Scientist: The target is an RNA-binding protein from Oscillospiraceae.

Target sequence: MELKGVVAKSAAGHDKDSFYLVVRDDGEFCYIADGRRRKLEKPKRKNKKHLKPTKTVVDVSSVKTDKQLRGILKAFNNSSEED

Starting minibinder: NPPVDENTPPFLLIRVFRIPRSEYDNRGDKPEKVHVKVTDLATGRVQEMDVPVDYEIEPDEVTIIIRVVFRVSGGFRVEMIDALGQKVVVEHRQ

Predicted structure:
């Protein structure tokens, strides 16, 4: 499954249980950012298997700043899980 | 692919722009809605909708947000002319 633009929850490591935008998909690996610890200019490389995709997709080409990215992810990171 | 119904979890596509406030102020066209076409790549079914454009205006910049909610049984293609007049095609394979 192609994940570029997908909002995903990390299932592993230091990033576990937080939500990220997949800014790049290289097949086996993805690069994730959240505009906080994992900034757009230095996204983190993660094995795709360790990501749990949501049904939210972002047009990455339009996301230019960490502020925009934090705004997009606010609903995932600041709220309890929605039913 | 299973049939799509009201219980199918929807996709949310987000397109976000940030432009200088001066560029926003100088634009003649500031649409309140954009027309969106969604194609279900598994079935060929087409849905069309008018989607609101959200403008978050700050002293130096404007953030423009379009959120498209839709249901498909597989992959999708979303097509629109966005609030800046740009032709947008977002395709996501299953």
């Amino acid at each position: 499954m192609e994940l570029k633009g997908v909002v995903a929850k990390s299932a592993a490591g230091h990033d576990k249980d937080s939500f990220y935008l997949v800014v790049r998909d290289d097949g086996e690996f993805c690069y994730i950012a959240d505009g906080r610890r994992r900034k757009l200019e230095k996204p983190k490389r993660k094995n795709k298997k360790h990501l749990k995709p949501t049904k939210t997709v972002v047009d990455v080409s339009s996301v230019k700043t960490d502020k925009q990215l934090r705004g997009i992810l606010k609903a995932f990171n600041n709220s309890s899980e929605e039913d | 692919n299973p049939p799509v119904d009201e219980n199918t979890p929807p996709f949310l596509l987000i397109r976000v722009f940030r432009i200088p406030r001066s560029e926003y102020d100088n634009r003649g066209d500031k649409p309140e809605k954009v027309h969106v076409k969604v194609t279900d790549l598994a079935t060929g079914r087409v849905q069309e909708m008018d989607v609101p454009v959200d403008y978050e205006i700050e002293p130096d910049e404007v953030t423009i947000i379009i959120r498209v909610v839709f249901r498909v049984s597989g992959g999708f293609r979303v097509e629109m002319i966005d609030a800046l007049g740009q032709k947008v095609v977002v395709e996501h394979r299953q």

Colleague: All structures and binding outcomes here are computed, not measured.

Scientist: The first mutant carries R18H and E58Q. Binder R18 rests against target Q68, while binder E58 has no steady contact. Does the pair improve or worsen binding?

Colleague: Neither; the prediction looks neutral. H18 keeps that contact and adds a hydrogen bond to Q68, to no evident benefit. Q58 stays unengaged. The starting design remains the parent sequence.

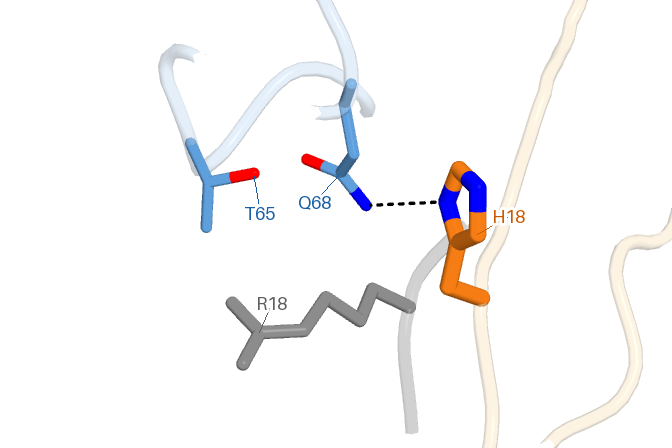
R18H beside target T65 and Q68, with the old side chain gray, the new one orange and target residues blue. Throughout, dashed lines are the polar contacts of just the one model drawn; the text goes by what most predictions agree on, which may be fewer bonds.

Scientist: Binder P10 grazes target K55, and V16 touches target I72 while its backbone bonds to S62. True or false: with P10A and V16N, the binder holds less well.

Colleague: False; it is predicted to bind about as well, so neither is kept. N16 retains its contacts and adds hydrogen bonds to target Q68, but binder P9 loses its backbone bond to K55. The changes may offset each other.

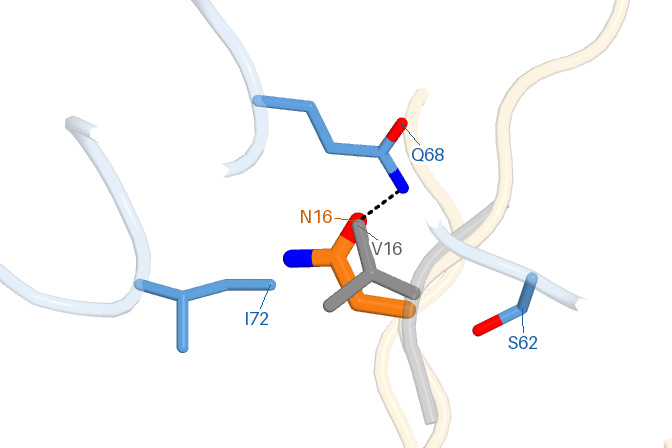
V16N with target S62, Q68 and I72.

Scientist: Tell me whether R18Y with V90K gains or loses affinity. Binder V90, in strand 7, lies against target D59.

Colleague: Neither; predicted affinity is about unchanged. Y18 still meets target Q68, while K90 only brushes K4 and V57, forming no salt bridge with D59. A few contacts disappear, including binder E61's salt bridge to target K67, without apparent cost. The parent sequence stays.

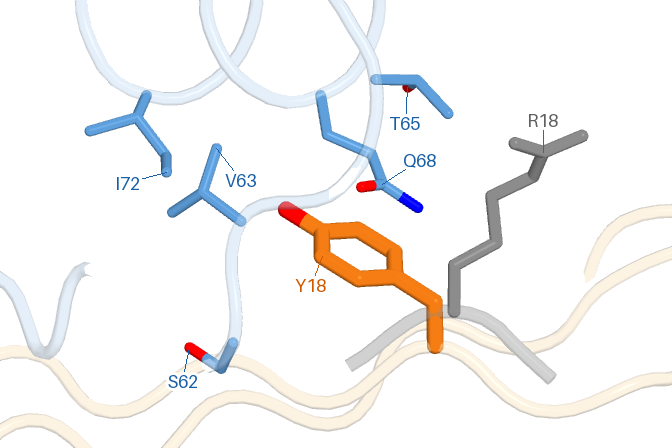
R18Y with target S62, V63, T65, Q68 and I72.

Scientist: In the binder's first strand, F11 touches target K55 and L13 touches target V57. Do F11W and L13F improve or worsen binding?

Colleague: They greatly improve predicted binding, and this becomes the parent sequence. W11 spans target K55 and V57, and F13 spans V57 and D59. The larger rings probably bury more of the target's strand around hydrophobic V57, though neither can be credited alone. Binder R93 also replaces H92 in bonding to target E2.

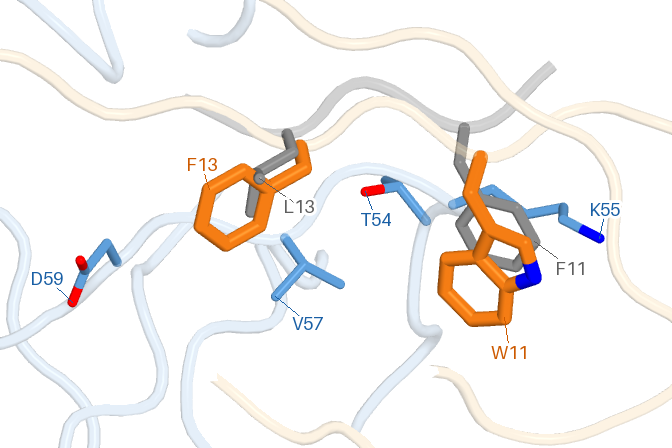
F11W and L13F with target T54, K55, V57 and D59.

Scientist: Binder P9 lies against target K55 and bonds to it through the backbone; F13 covers V57 and D59. True or false: P9Q with F13L weakens binding.

Colleague: True, the modelled binding is far weaker. Q9 hydrogen-bonds to K55 but loses the packing, L13 reaches only V57, and binder H92 comes off V57. Thinner cover over that valine may be responsible.

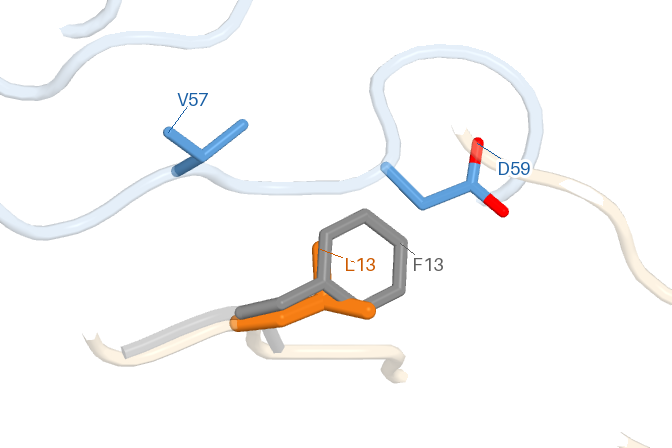
F13L with target V57 and D59.

Scientist: Does a mutant with V16L and V90K gain or lose affinity? Those valines touch target I72 and D59, respectively.

Colleague: It loses predicted affinity. L16 keeps its contacts and adds target Q68, while K90 has no steady partner. Losing the D59 contact could matter, but V90K appeared earlier in a neutral mutant, so the cause is unclear.

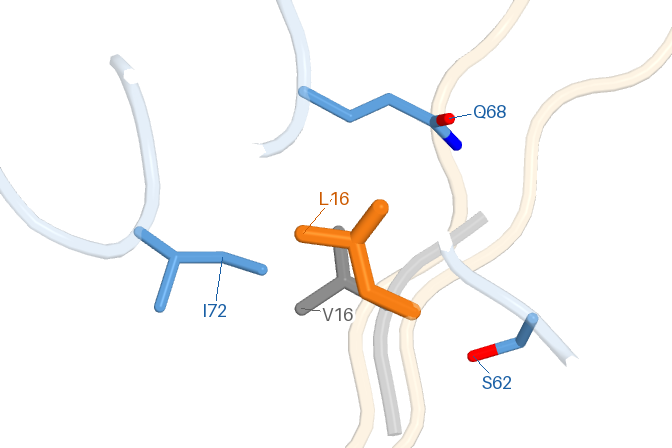
V16L with target S62, Q68 and I72.

Scientist: Binder L12 pairs its backbone with target K55 and V57 and touches T56, next to F13 on V57 and D59. Do L12Y and F13Q help or hurt?

Colleague: They hurt predicted binding badly. No reliable bound arrangement emerges, so the new contacts are unknown. Tyrosine might crowd the paired strands, and polar glutamine might cover V57 poorly.

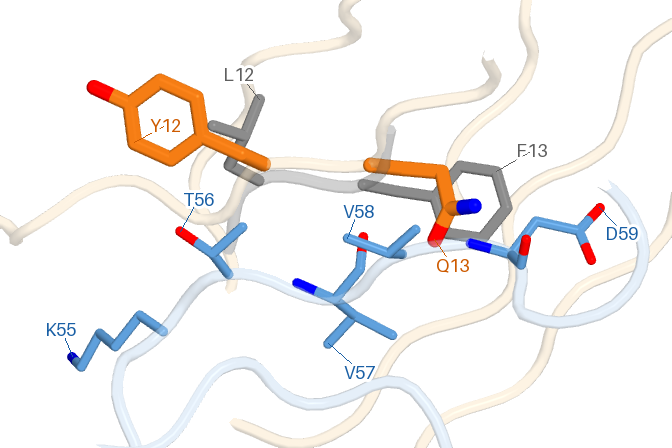
L12Y and F13Q with target K55, T56, V57, V58 and D59.

Scientist: Two binder loop residues, P9 and R93, make backbone hydrogen bonds to target K55 and E2. True or false: P9K with R93L weakens binding.

Colleague: False; expected binding is about the same, and the parent sequence stands. K9 keeps its backbone bond and adds a salt bridge to target D83, while L93 merely skims M1 and E2. These contacts with the target's chain ends may be worth little, or may cancel.

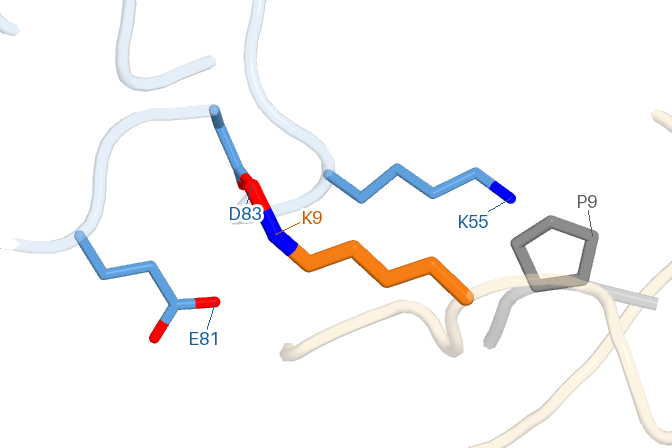
P9K with target K55, E81 and D83.

Scientist: Binder L12 touches target T56, and F76, from strand 6, touches target V57. Is affinity gained or lost with L12A and F76L?

Colleague: Much is lost, by prediction. A12 preserves the strand pairing and T56 contact, but L76 no longer holds V57, and binder R93 loses its E2 bond. The missing ring is a plausible cause, although alanine also favors strands less than leucine does.

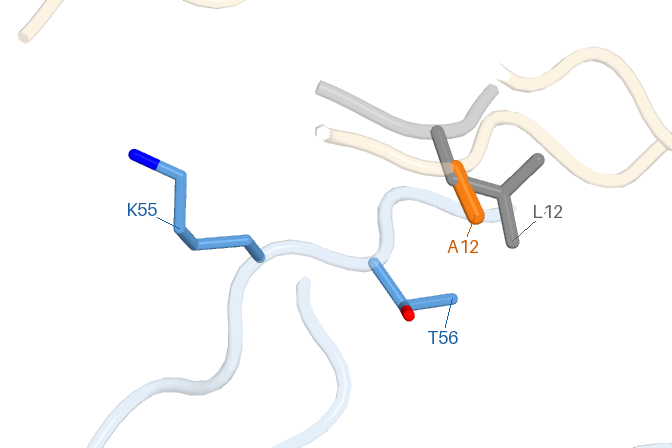
L12A with target K55 and T56.

Scientist: Binder R15 forms a salt bridge with target D59, which F13 also touches along with V57. Do F13H and R15K improve or worsen binding?

Colleague: They worsen it sharply in the prediction, leaving no trustworthy placement of the binder. Histidine is smaller and more polar than phenylalanine, and lysine offers fewer hydrogen bonds than arginine. Either could matter.

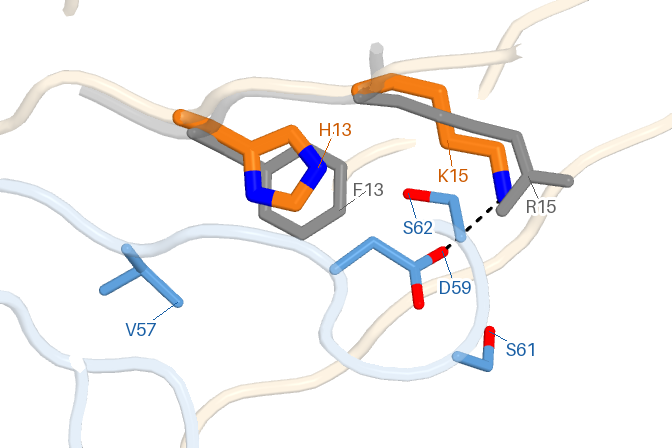
F13H and R15K with target V57, D59, S61 and S62.

Scientist: Binder E61 pairs with the charge of target K67, and F76 sits against V57. True or false: E61I with F76Y binds less well.

Colleague: True, far less well as modelled. I61 loses the salt bridge, Y76 hardly reaches V57, and binder R15 and H92 lose packing too. That bridge vanished harmlessly before, so I suspect the added hydroxyl suits this hydrophobic spot poorly, though it isn't tested alone.

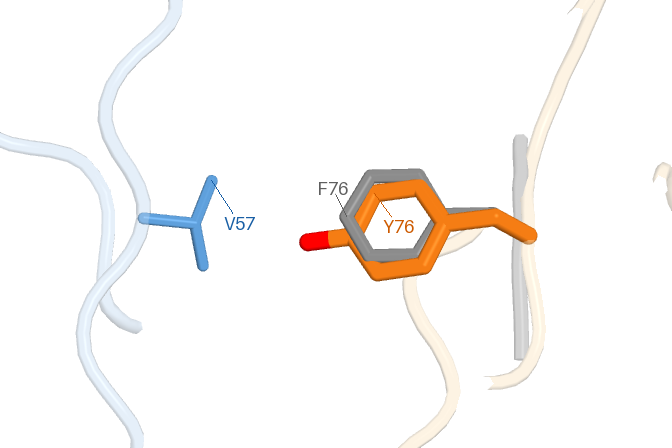
F76Y with target V57.

Scientist: Binder P10 and Q94 only graze target K55 and M1. Do P10K and Q94N gain or lose affinity?

Colleague: Neither; computed affinity is about level, so they aren't kept. Both replacements make the same glancing contacts, suggesting these loop positions contribute little.

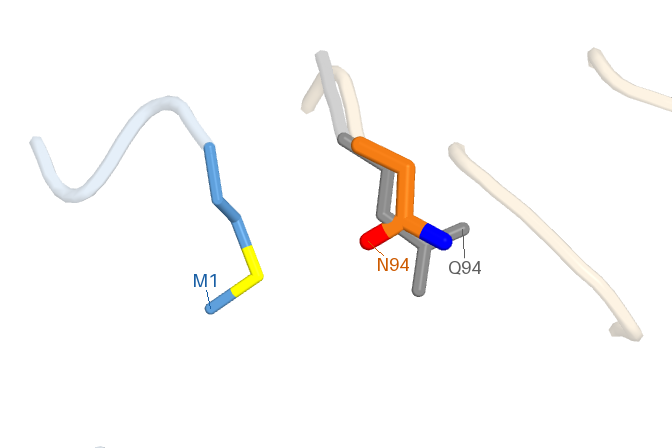
Q94N with target M1.

Scientist: Binder I14 pairs its backbone with target V57 and D59 and touches T56 and V58. Does I14K, with F13L replacing the ring over V57 and D59, improve or worsen binding?

Colleague: It worsens predicted binding severely, and no dependable complex forms in the model. Lysine would put a charge beside hydrophobic V58, probably compounding the loss of the ring.

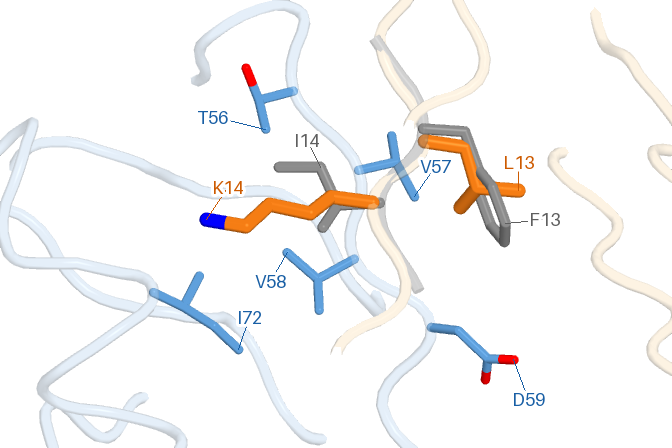
I14K and F13L laid onto the parent sequence's pose, with target T56, V57, V58, D59 and I72.

Scientist: Binder L12 sits in the paired strand against target T56, and F17 brushes target S62 and Q68. True or false: L12T with F17L weakens binding.

Colleague: False; it is predicted to bind better, and becomes the parent sequence. Both residues make the same contacts as before, so contacts don't explain the gain. Threonine's branched side chain favors strands and may steady the pairing, but F17L could also contribute.

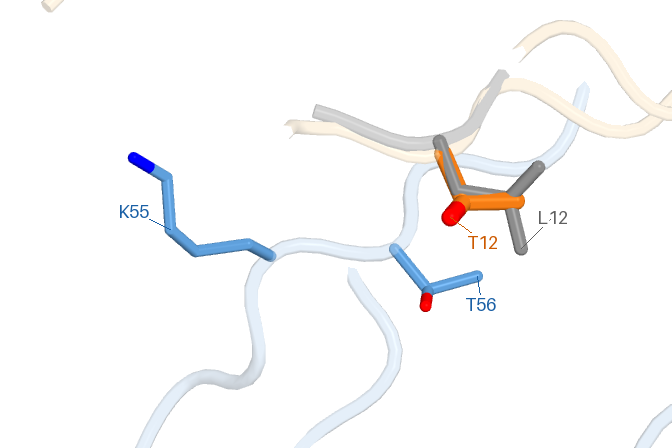
L12T with target K55 and T56.

Scientist: Binder F13 covers target V57 and D59, while R15 salt-bridges D59 and touches S62. Does F13L with R15Y gain or lose affinity?

Colleague: It loses a great deal of predicted affinity. L13 touches V57 and V58 but not D59, and binder H92 leaves V57. Y15 lies against D59 and S62 but cannot pair charges. Both losses around D59 may count.

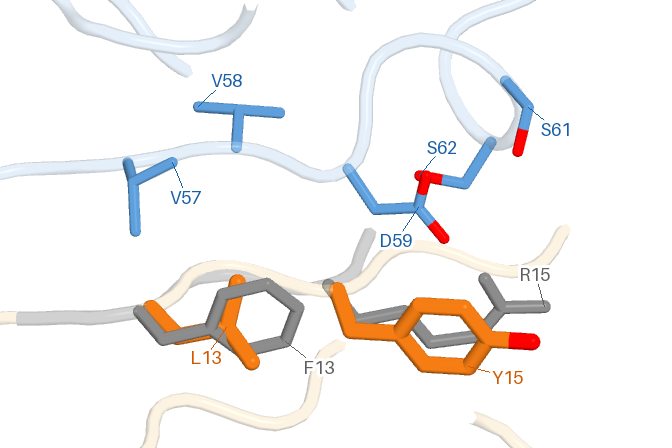
F13L and R15Y with target V57, V58, D59, S61 and S62.

Scientist: Binder F76 touches target V57, and R93 makes a backbone bond to target E2. Do F76V and R93K help or hurt?

Colleague: They hurt considerably in the model. V76 falls short of V57, binder F13 loses it too, and K93 only grazes E2. Since R93 was replaced in a neutral mutant, F76V is the likelier cause; its ring may support the whole cluster.

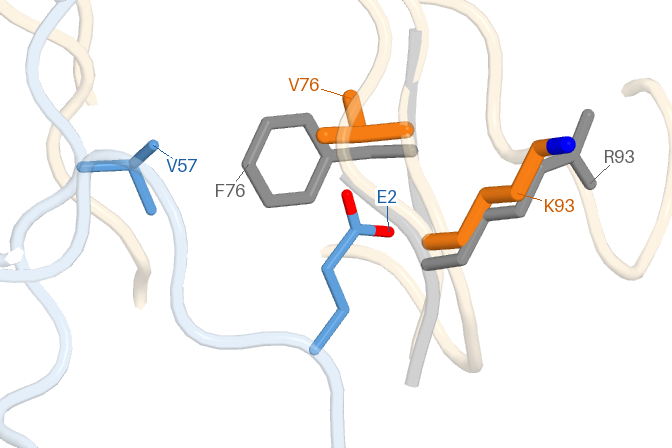
F76V and R93K with target E2 and V57.

Scientist: Binder R18 rests on target Q68, and F13 on V57 and D59. True or false: F13L with R18W binds less well.

Colleague: True, predicted binding falls steeply. W18 touches S62 and Q68, but L13 scarcely meets V57, binder H92 leaves it, and E61 loses its salt bridge. Position 18 accepted other rings, while every F13L mutant fares badly, which points toward position 13.

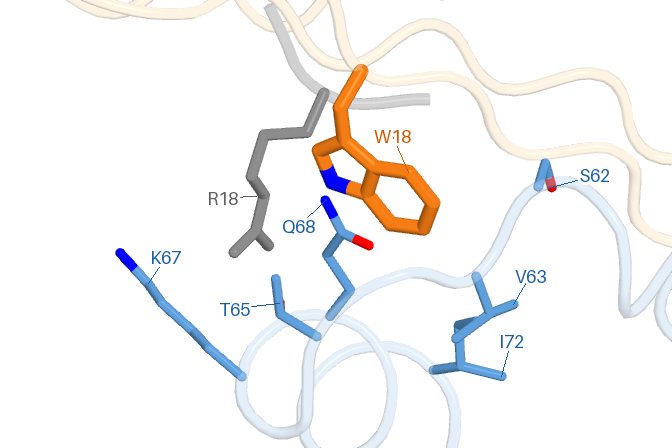
R18W with target S62, V63, T65, K67, Q68 and I72.

Scientist: Which design is best overall?

Colleague: The one carrying F11W, L12T, L13F and F17L, with a confidently modelled interface and far better predicted binding than the start.

Final sequence: NPPVDENTPPWTFIRVLRIPRSEYDNRGDKPEKVHVKVTDLATGRVQEMDVPVDYEIEPDEVTIIIRVVFRVSGGFRVEMIDALGQKVVVEHRQ

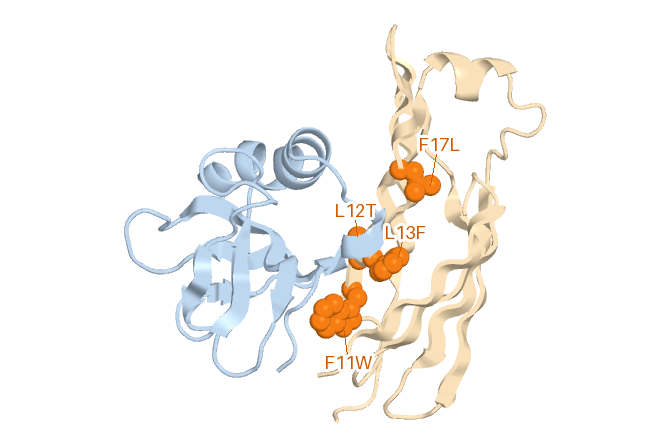
The final complex, target pale blue and binder pale orange, with side chains that differ from the start as orange spheres.

Scientist: What does this target want from a binder?

Colleague: The predictions favor a strand whose positions 12 and 14 pair backbones with target K55, V57 and D59, ideally with branched side chains such as T12 and I14. They favor aromatic cover around target V57 from binder W11, F13 and F76, plus R15 to pair with target D59 and V16 against I72. Binder positions 9, 10, 18, 93 and 94 seem more forgiving, and extra polar contacts at 9, 16 and 18 bring no clear gain.

The predictions argue against smaller or more polar residues at 13 and 76, tyrosine at 12, lysine at 14, and replacing R15. Because the substitutions all come in pairs, each single-position preference remains an inference.